# Editing a minibinder against a DUF1918 protein

How can a binder grip a site where greasy side chains, exposed backbone and charged groups lie side by side? The DUF1918 domain-containing protein of Agrococcus jejuensis presents a loop bearing glycines, hydrophobic residues and an arginine, next to a histidine and several acids. Covering such a surface displaces water, so the buried polar groups need new partners.

Target sequence: MATHDLSIGARVRSTIDLGGIVRPFIQAGEPGRIEALDDEGGYVVRFDACHRSMGVHADEVARAEEPARR

Starting binder, 81 residues: SEEELREVLRLIRGVPPEVREAFERVIREYLRVRGEEDRRFIIEKLLMLAEAVAAGAPYGSPNTARLELKELLKIVRRANQ

Co-folded model of the target and the binder:
Amino acid sequence: MATHDLSIGARVRSTIDLGGIVRPFIQAGEPGRIEALDDEGGYVVRFDACHRSMGVHADEVARAEEPARR
Amino acid sequence: SEEELREVLRLIRGVPPEVREAFERVIREYLRVRGEEDRRFIIEKLLMLAEAVAAGAPYGSPNTARLELKELLKIVRRANQ
């Protein structure tokens, strides 16, 4: 079975401040969307504040609610 | 520079072994990089990461530090192609 709790397309938020050295800086709570699963149980995420996707560890993101439609 | 590499090596002596191994992997590939801009970029990132890990504050988890180094390793390997 898959070792991933989140699927491609899932809405996520960062759980901590990420990056800022090699990966782009992402403030804790920044929303994003999963674009791919990696071989080690992590994810490739496109954060809303960032023009490129980035690799994250499973501990660095958590499921978030879809924005309410208005 | 050679001074920056020595500082990186000094800073990582006390970090967890799995993090130190990740640094060493990047350093081994860095030694083969020939482009001056690439060398400057990589050594600056190594030093920033080493300082952050040695300080302990921004990286509460070894997984976070190792992921930064994994991404840096991709950059270094690309610079060697």

All structures and outcomes here are computed, with nothing measured.

At the start, binder K45, M48 and L49 in helix 3 and Y59 in a loop surround target I21. Binder helix 4 meets target V22, R23, E40, V56, H57 and E60. Each trial edits the binder and is compared with the baseline, the best design up to that point.

## Trial 1: E68K

Would the E68K variant outcompete the baseline for the target?

Prediction: No, plausibly it would lose. Binder E68, in helix 4, forms a salt bridge with target R23 and hydrogen bonds to the backbone of target V22 and R23. With lysine, no reliable binding arrangement emerges, probably because it cannot accept those bonds and brings positive charge toward arginine. The edit is dropped.

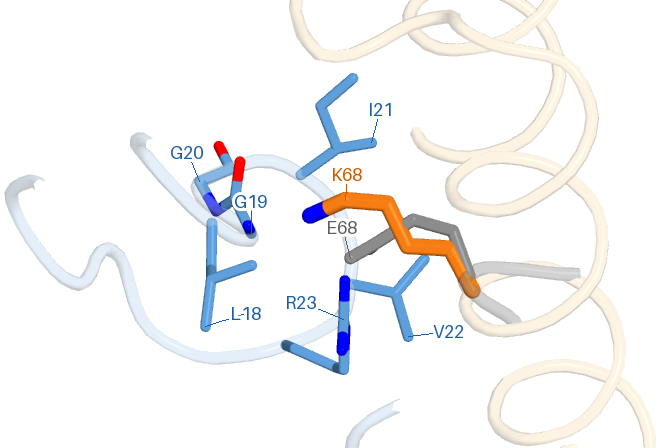
E68K is laid onto the earlier pose beside target L18 through R23, with the old side chain gray, the new one orange and target residues blue. Dashes in these pictures mark polar contacts in a single prediction; the text follows the consensus of the predictions, so the two can differ.

## Trial 2: L67V, E68Q and L72Y

What is the expected affinity change for the variant with L67V, E68Q and L72Y?

Prediction: A decrease. In baseline helix 4, L67 rests against target R23, V56 and H57, E68 pairs with target R23, and L72 covers target V22. The variant's placement is uncertain. Lost charge or altered packing could be responsible, but the edits cannot be separated, and none is kept.

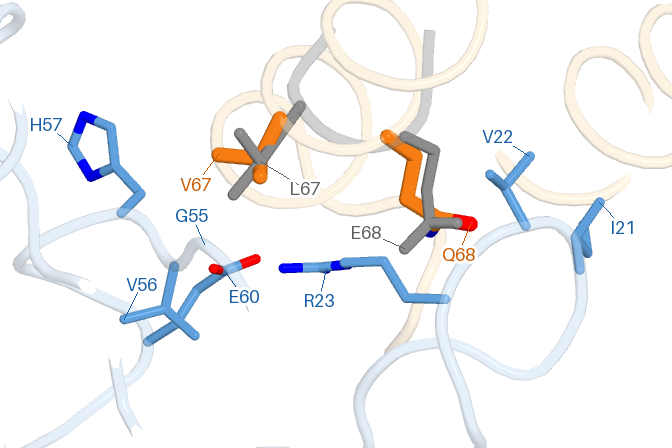
E68Q and L67V are shown with target V22, R23, V56 and H57.

## Trial 3: Y59K

After the Y59K edit, does binding to the target go down?

Prediction: No, it stays level. The binder's loop tyrosine lies against target I21, and so does lysine. Its hydrocarbon stem may stand in for the ring, suggesting that this contact need not be aromatic. The baseline retains Y59.

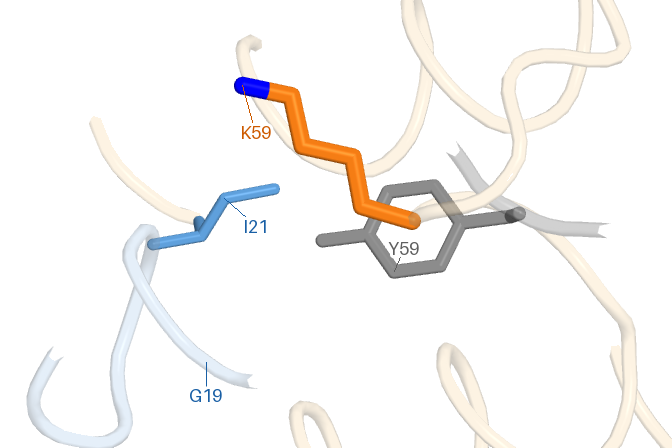
Y59K appears beside target G19 and I21.

## Trial 4: M48Q

Would the M48Q variant outcompete the baseline for the target?

Prediction: Plausibly not; they look evenly matched. Binder M48 leans from helix 3 onto target I21, whereas the more polar glutamine only grazes it. Other binder residues around that isoleucine may make the loss tolerable. M48 stays.

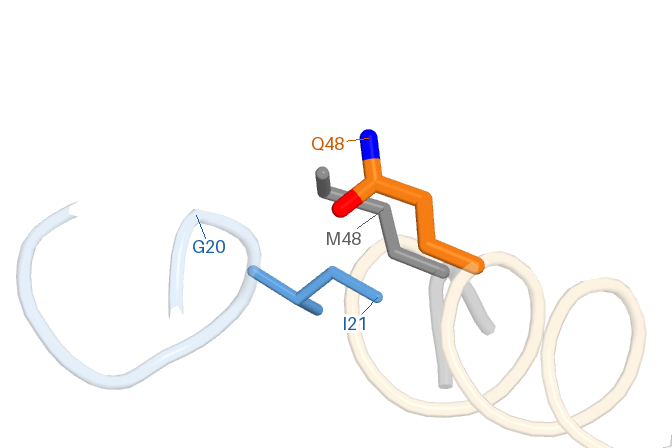
M48Q is drawn with target G20 and I21.

## Trial 5: A54K

What is the expected affinity change for the A54K variant?

Prediction: None to speak of. Neither alanine nor lysine at this helix 3 position makes a lasting contact with the target, so the added charge probably faces water. The baseline is unchanged.

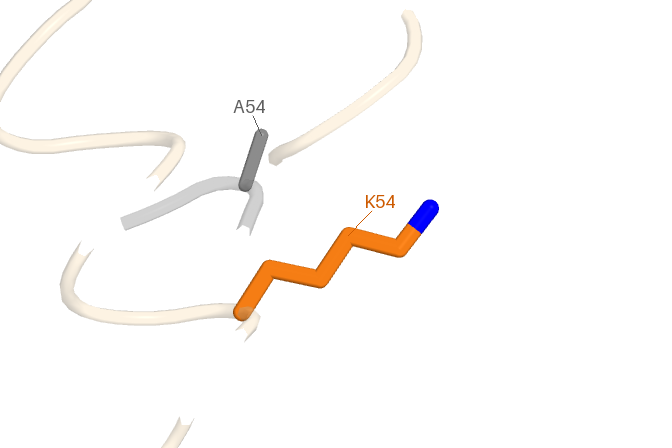
A54K is shown with no target residue near enough to draw.

## Trial 6: E68R

Does binding weaken after the E68R edit?

Prediction: Yes, it weakens. The edit removes the carboxylate that engages target R23 and the loop backbone, and the complex cannot be modelled with confidence. Arginine is a hydrogen bond donor, while this spot appears to call for a negatively charged acceptor. E68 remains.

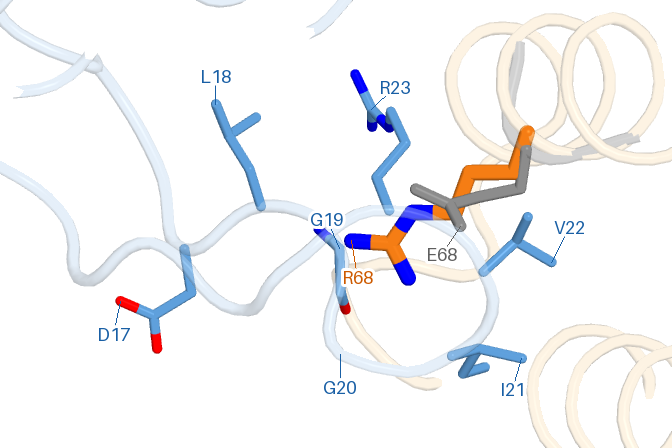
E68R is laid onto the earlier pose beside target D17 through R23.

## Trial 7: L49A, L67F and L72A

Would the variant with L49A, L67F and L72A outcompete the baseline?

Prediction: No, plausibly it would lose. The alanines shorten leucines that cover target I21 and V22, while phenylalanine adds bulk where binder L67 meets target R23, V56 and H57. No dependable pose results. Lost hydrophobic cover is a reasonable guess, but the ring's own effect is unknown. All three edits are discarded.

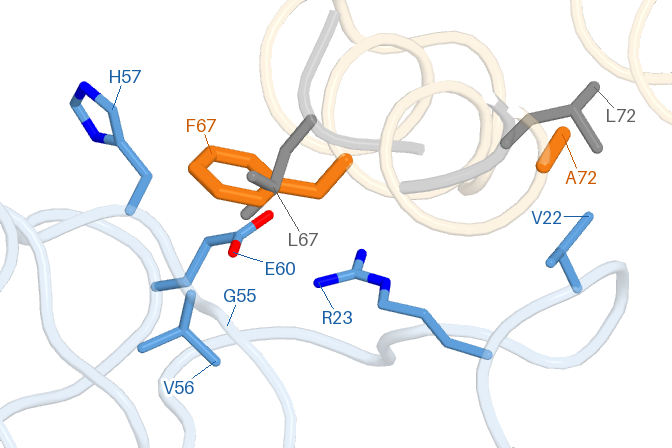
L67F and L72A appear with target V22, R23, V56 and H57.

## Trial 8: E68N

What is the expected affinity change for the E68N variant?

Prediction: A decrease. Asparagine can form hydrogen bonds, but it is neutral and shorter than glutamate, and the variant finds no convincing position on the target. Polarity alone seems insufficient to hold target R23 and the nearby backbone. The baseline keeps E68.

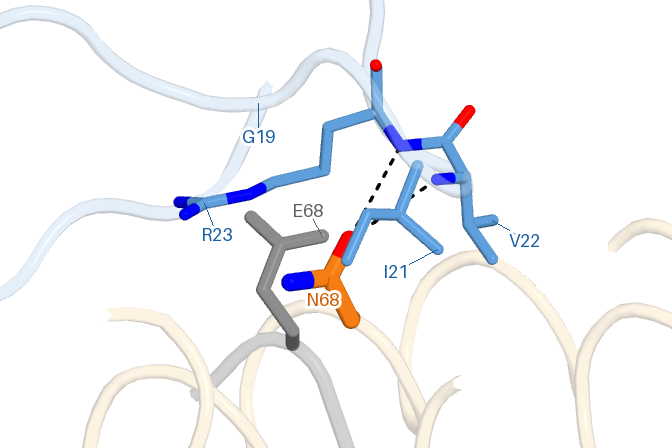
E68N is shown beside target G19, I21, V22 and R23.

## Trial 9: T64K, L67W and L72V

After T64K, L67W and L72V together, does binding go down?

Prediction: No, it goes up greatly instead. Binder W67 gives up leucine's contact with target R23, spreads across target E40, G55, V56 and H57, and hydrogen bonds to the V56 backbone. Binder K64, also in helix 4, trades threonine's bond with target E60 for one to the target D17 backbone. Binder V72 still meets target V22.

Elsewhere, binder L49 reaches target V22, and binder Y59 and E68 bond to the target G19 backbone. Tryptophan's broad ring is an appealing explanation, though this trial isolates no single edit. The variant becomes the baseline.

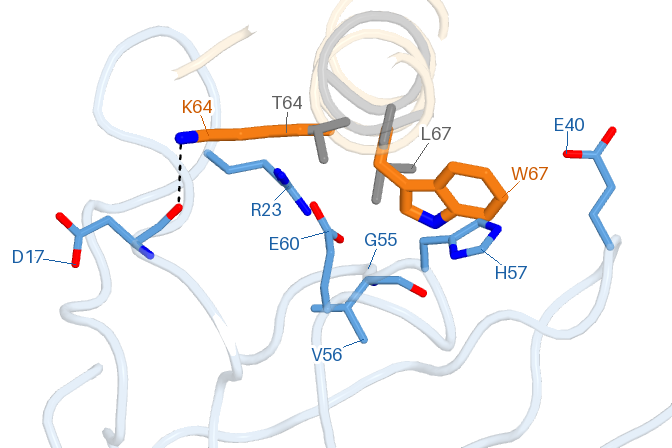
L67W and T64K are drawn with target D17, E40, G55, V56, H57 and E60.

## Trial 10: V72L

Would the V72L variant outcompete the baseline for the target?

Prediction: Yes, plausibly it would. Both side chains touch target V22. With leucine restored, binder E68 settles against target G19, while binder L49 loses target V22. Leucine's longer reach and greater preference for helices may help, although the contacts do not settle the cause. L72 is carried forward with K64 and W67.

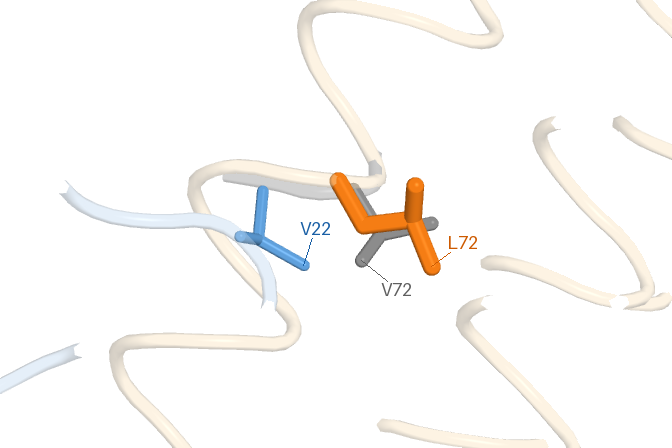
V72L appears next to target V22.

## Trial 11: W67H

What is the expected affinity change for the W67H variant?

Prediction: A large decrease. Histidine touches target R23, V56 and H57, as the original leucine does, but lacks tryptophan's contacts with target E40 and G55 and its bond to the V56 backbone. Bonds from binder N63 to target D59 and binder E68 to target G19 also vanish. The smaller ring apparently cannot span this patch, and W67 stays.

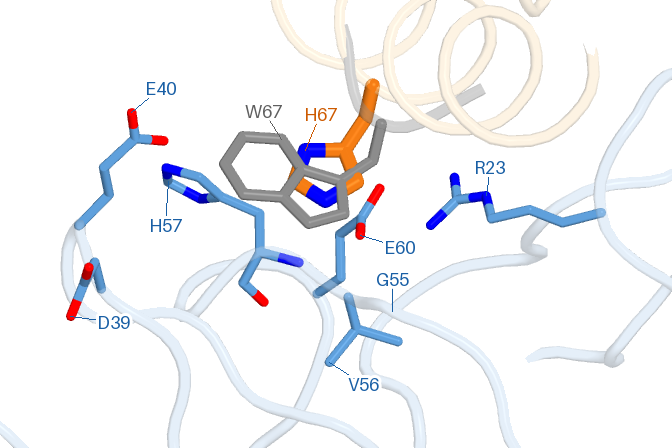
W67H is shown with target R23, E40, G55, V56 and H57.

## Trial 12: W67I

Does binding fall after the W67I edit?

Prediction: Yes, it falls sharply. Isoleucine is hydrophobic, but has neither a flat ring to lay across target G55 through H57 nor a side-chain NH to offer the backbone. The binder's placement becomes unreliable, suggesting that greasiness alone is not enough. The edit is dropped.

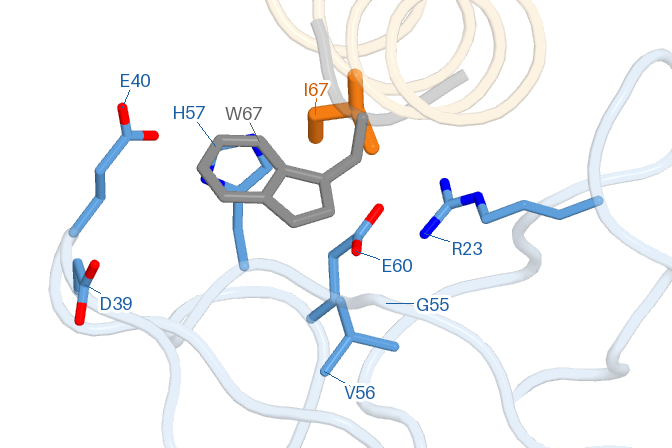
W67I is drawn among target E40, G55, V56 and H57.

## Trial 13: E68P

Would the E68P variant outcompete the baseline for the target?

Prediction: No, plausibly it would lose by a wide margin. Proline merely brushes target V22 and R23, without glutamate's salt bridge or backbone bonds. Binder Y59 loses its packing with target I21, and binder N63 lets go of target H57. New contacts, including binder W67 with target D38, suggest a shifted interface, perhaps because proline distorts helix 4. E68 is retained.

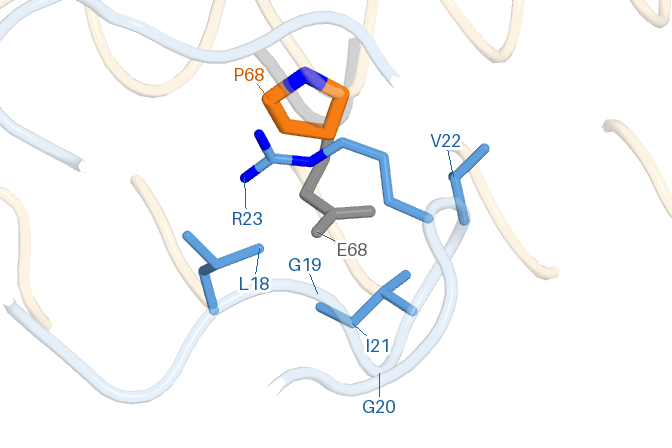
E68P appears beside target L18 through R23.

## Trial 14: K64S

What is the expected affinity change for the K64S variant?

Prediction: An increase. Lysine bonds to the backbone of target D17, whereas serine bonds to target R23 and E60. A small hydroxyl can both donate and accept hydrogen bonds, which may suit a spot between opposite charges. S64 joins the baseline.

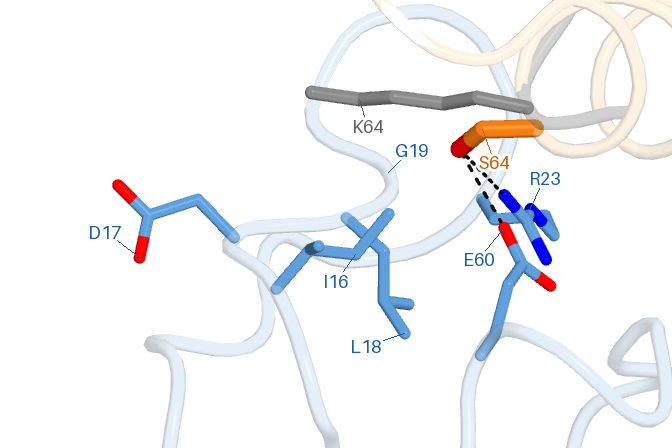
K64S is shown with target D17, R23 and E60.

## Trial 15: S64E

After the S64E edit, does binding to the target go down?

Prediction: Yes, it goes down. Glutamate loses serine's bonds to target R23 and E60, lies against target I16, and puts its negative charge near E60. That repulsion and the lost bonds probably outweigh a new salt bridge from binder K70 to target D38. S64 stays.

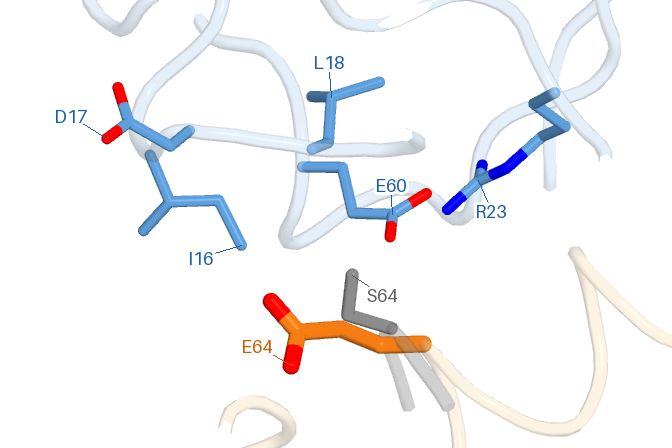
S64E is drawn with target I16, R23 and E60.

## Trial 16: K70E

Would the K70E variant outcompete the baseline for the target?

Prediction: No, plausibly it would lose heavily. Binder K70, in helix 4, has only a glancing contact with target D39, yet the variant has no trustworthy pose. That contact hardly explains the loss. Longer-range repulsion from the acidic target stretch of D38, D39 and E40 is a possible cause. K70 remains.

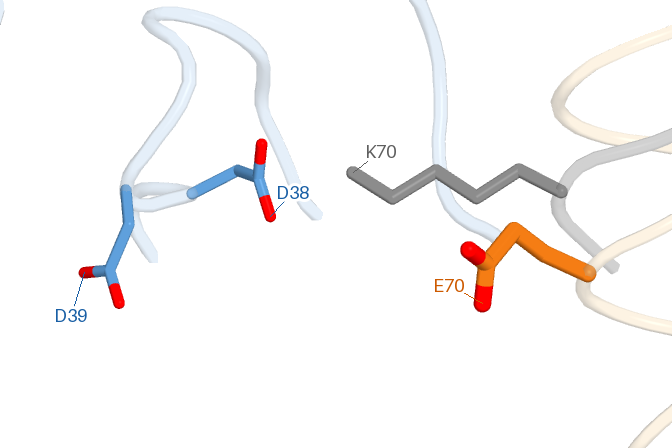
K70E appears near target D38 and D39.

## Trial 17: N63H, R66N and E68W

What is the expected affinity change for the variant with N63H, R66N and E68W?

Prediction: A large decrease. In baseline helix 4, N63 bonds to target H57 and D59, R66 forms a salt bridge with target E40, and E68 holds the target loop. With all three replaced, the binding arrangement is unresolved. Earlier trials make the loss of E68 a suspect, but blame cannot be apportioned. The baseline stands.

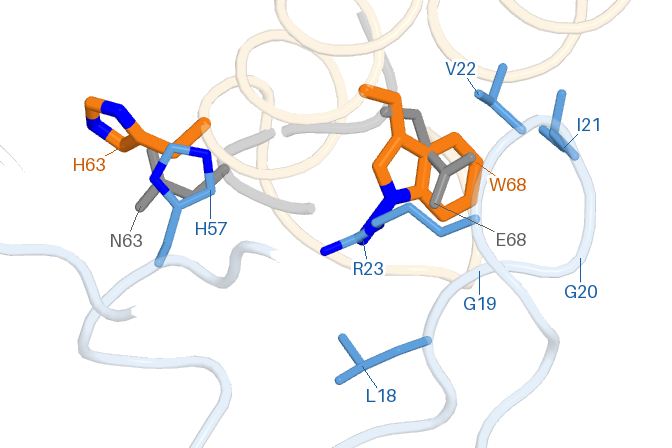
E68W and N63H are shown with target L18 through R23 and H57.

## Trial 18: K45V

Is binding weaker after the K45V edit?

Prediction: Yes, much weaker. Binder K45 extends from helix 3 to lie along target I21 and hydrogen bond to its backbone. Valine only skims target I21 and V22. It probably lacks both the reach and the donor needed here, and a new salt bridge from binder K70 to target D38 does not compensate. K45 is kept.

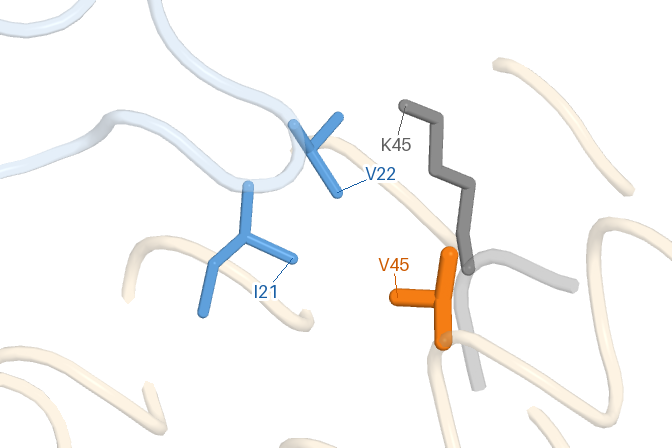
K45V is drawn beside target I21 and V22.

## The final design

The best design comes from trial 14 and is predicted to bind far better than the start. Its net edits are T64S and L67W, since position 72 returns to leucine.

Final sequence: SEEELREVLRLIRGVPPEVREAFERVIREYLRVRGEEDRRFIIEKLLMLAEAVAAGAPYGSPNSARWELKELLKIVRRANQ

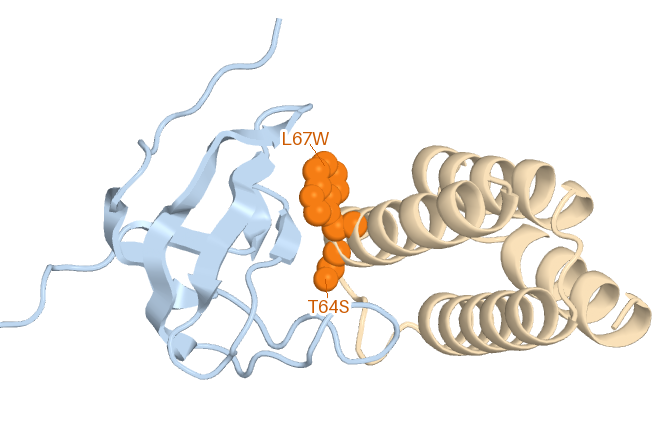
The whole final complex has the target in pale blue and the binder in pale orange, with side chains that differ from the start as orange spheres.

## What this target wants from a binder

The predictions favor side chains that combine close packing with hydrogen bonds to the target's backbone. Binder position 67 prefers tryptophan, spanning target E40 and G55 through H57. Binder position 68 prefers glutamate, pairing with target R23 while holding the loop backbone. At binder position 45, a long donor such as lysine suits target I21.

Around these anchors, the predictions favor a small hydroxyl at binder position 64, between target R23 and E60, leucine over valine at position 72, and lysine over glutamate at position 70. Binder N63 and R66 supply polar contacts, though neither is tested alone. Binder positions 48, 54 and 59 tolerate the edits tried.

The changes predicted to weaken binding, and so best avoided, are replacing binder E68, shrinking W67 or K45, and placing an acid at position 64 or 70, near the target's own acids.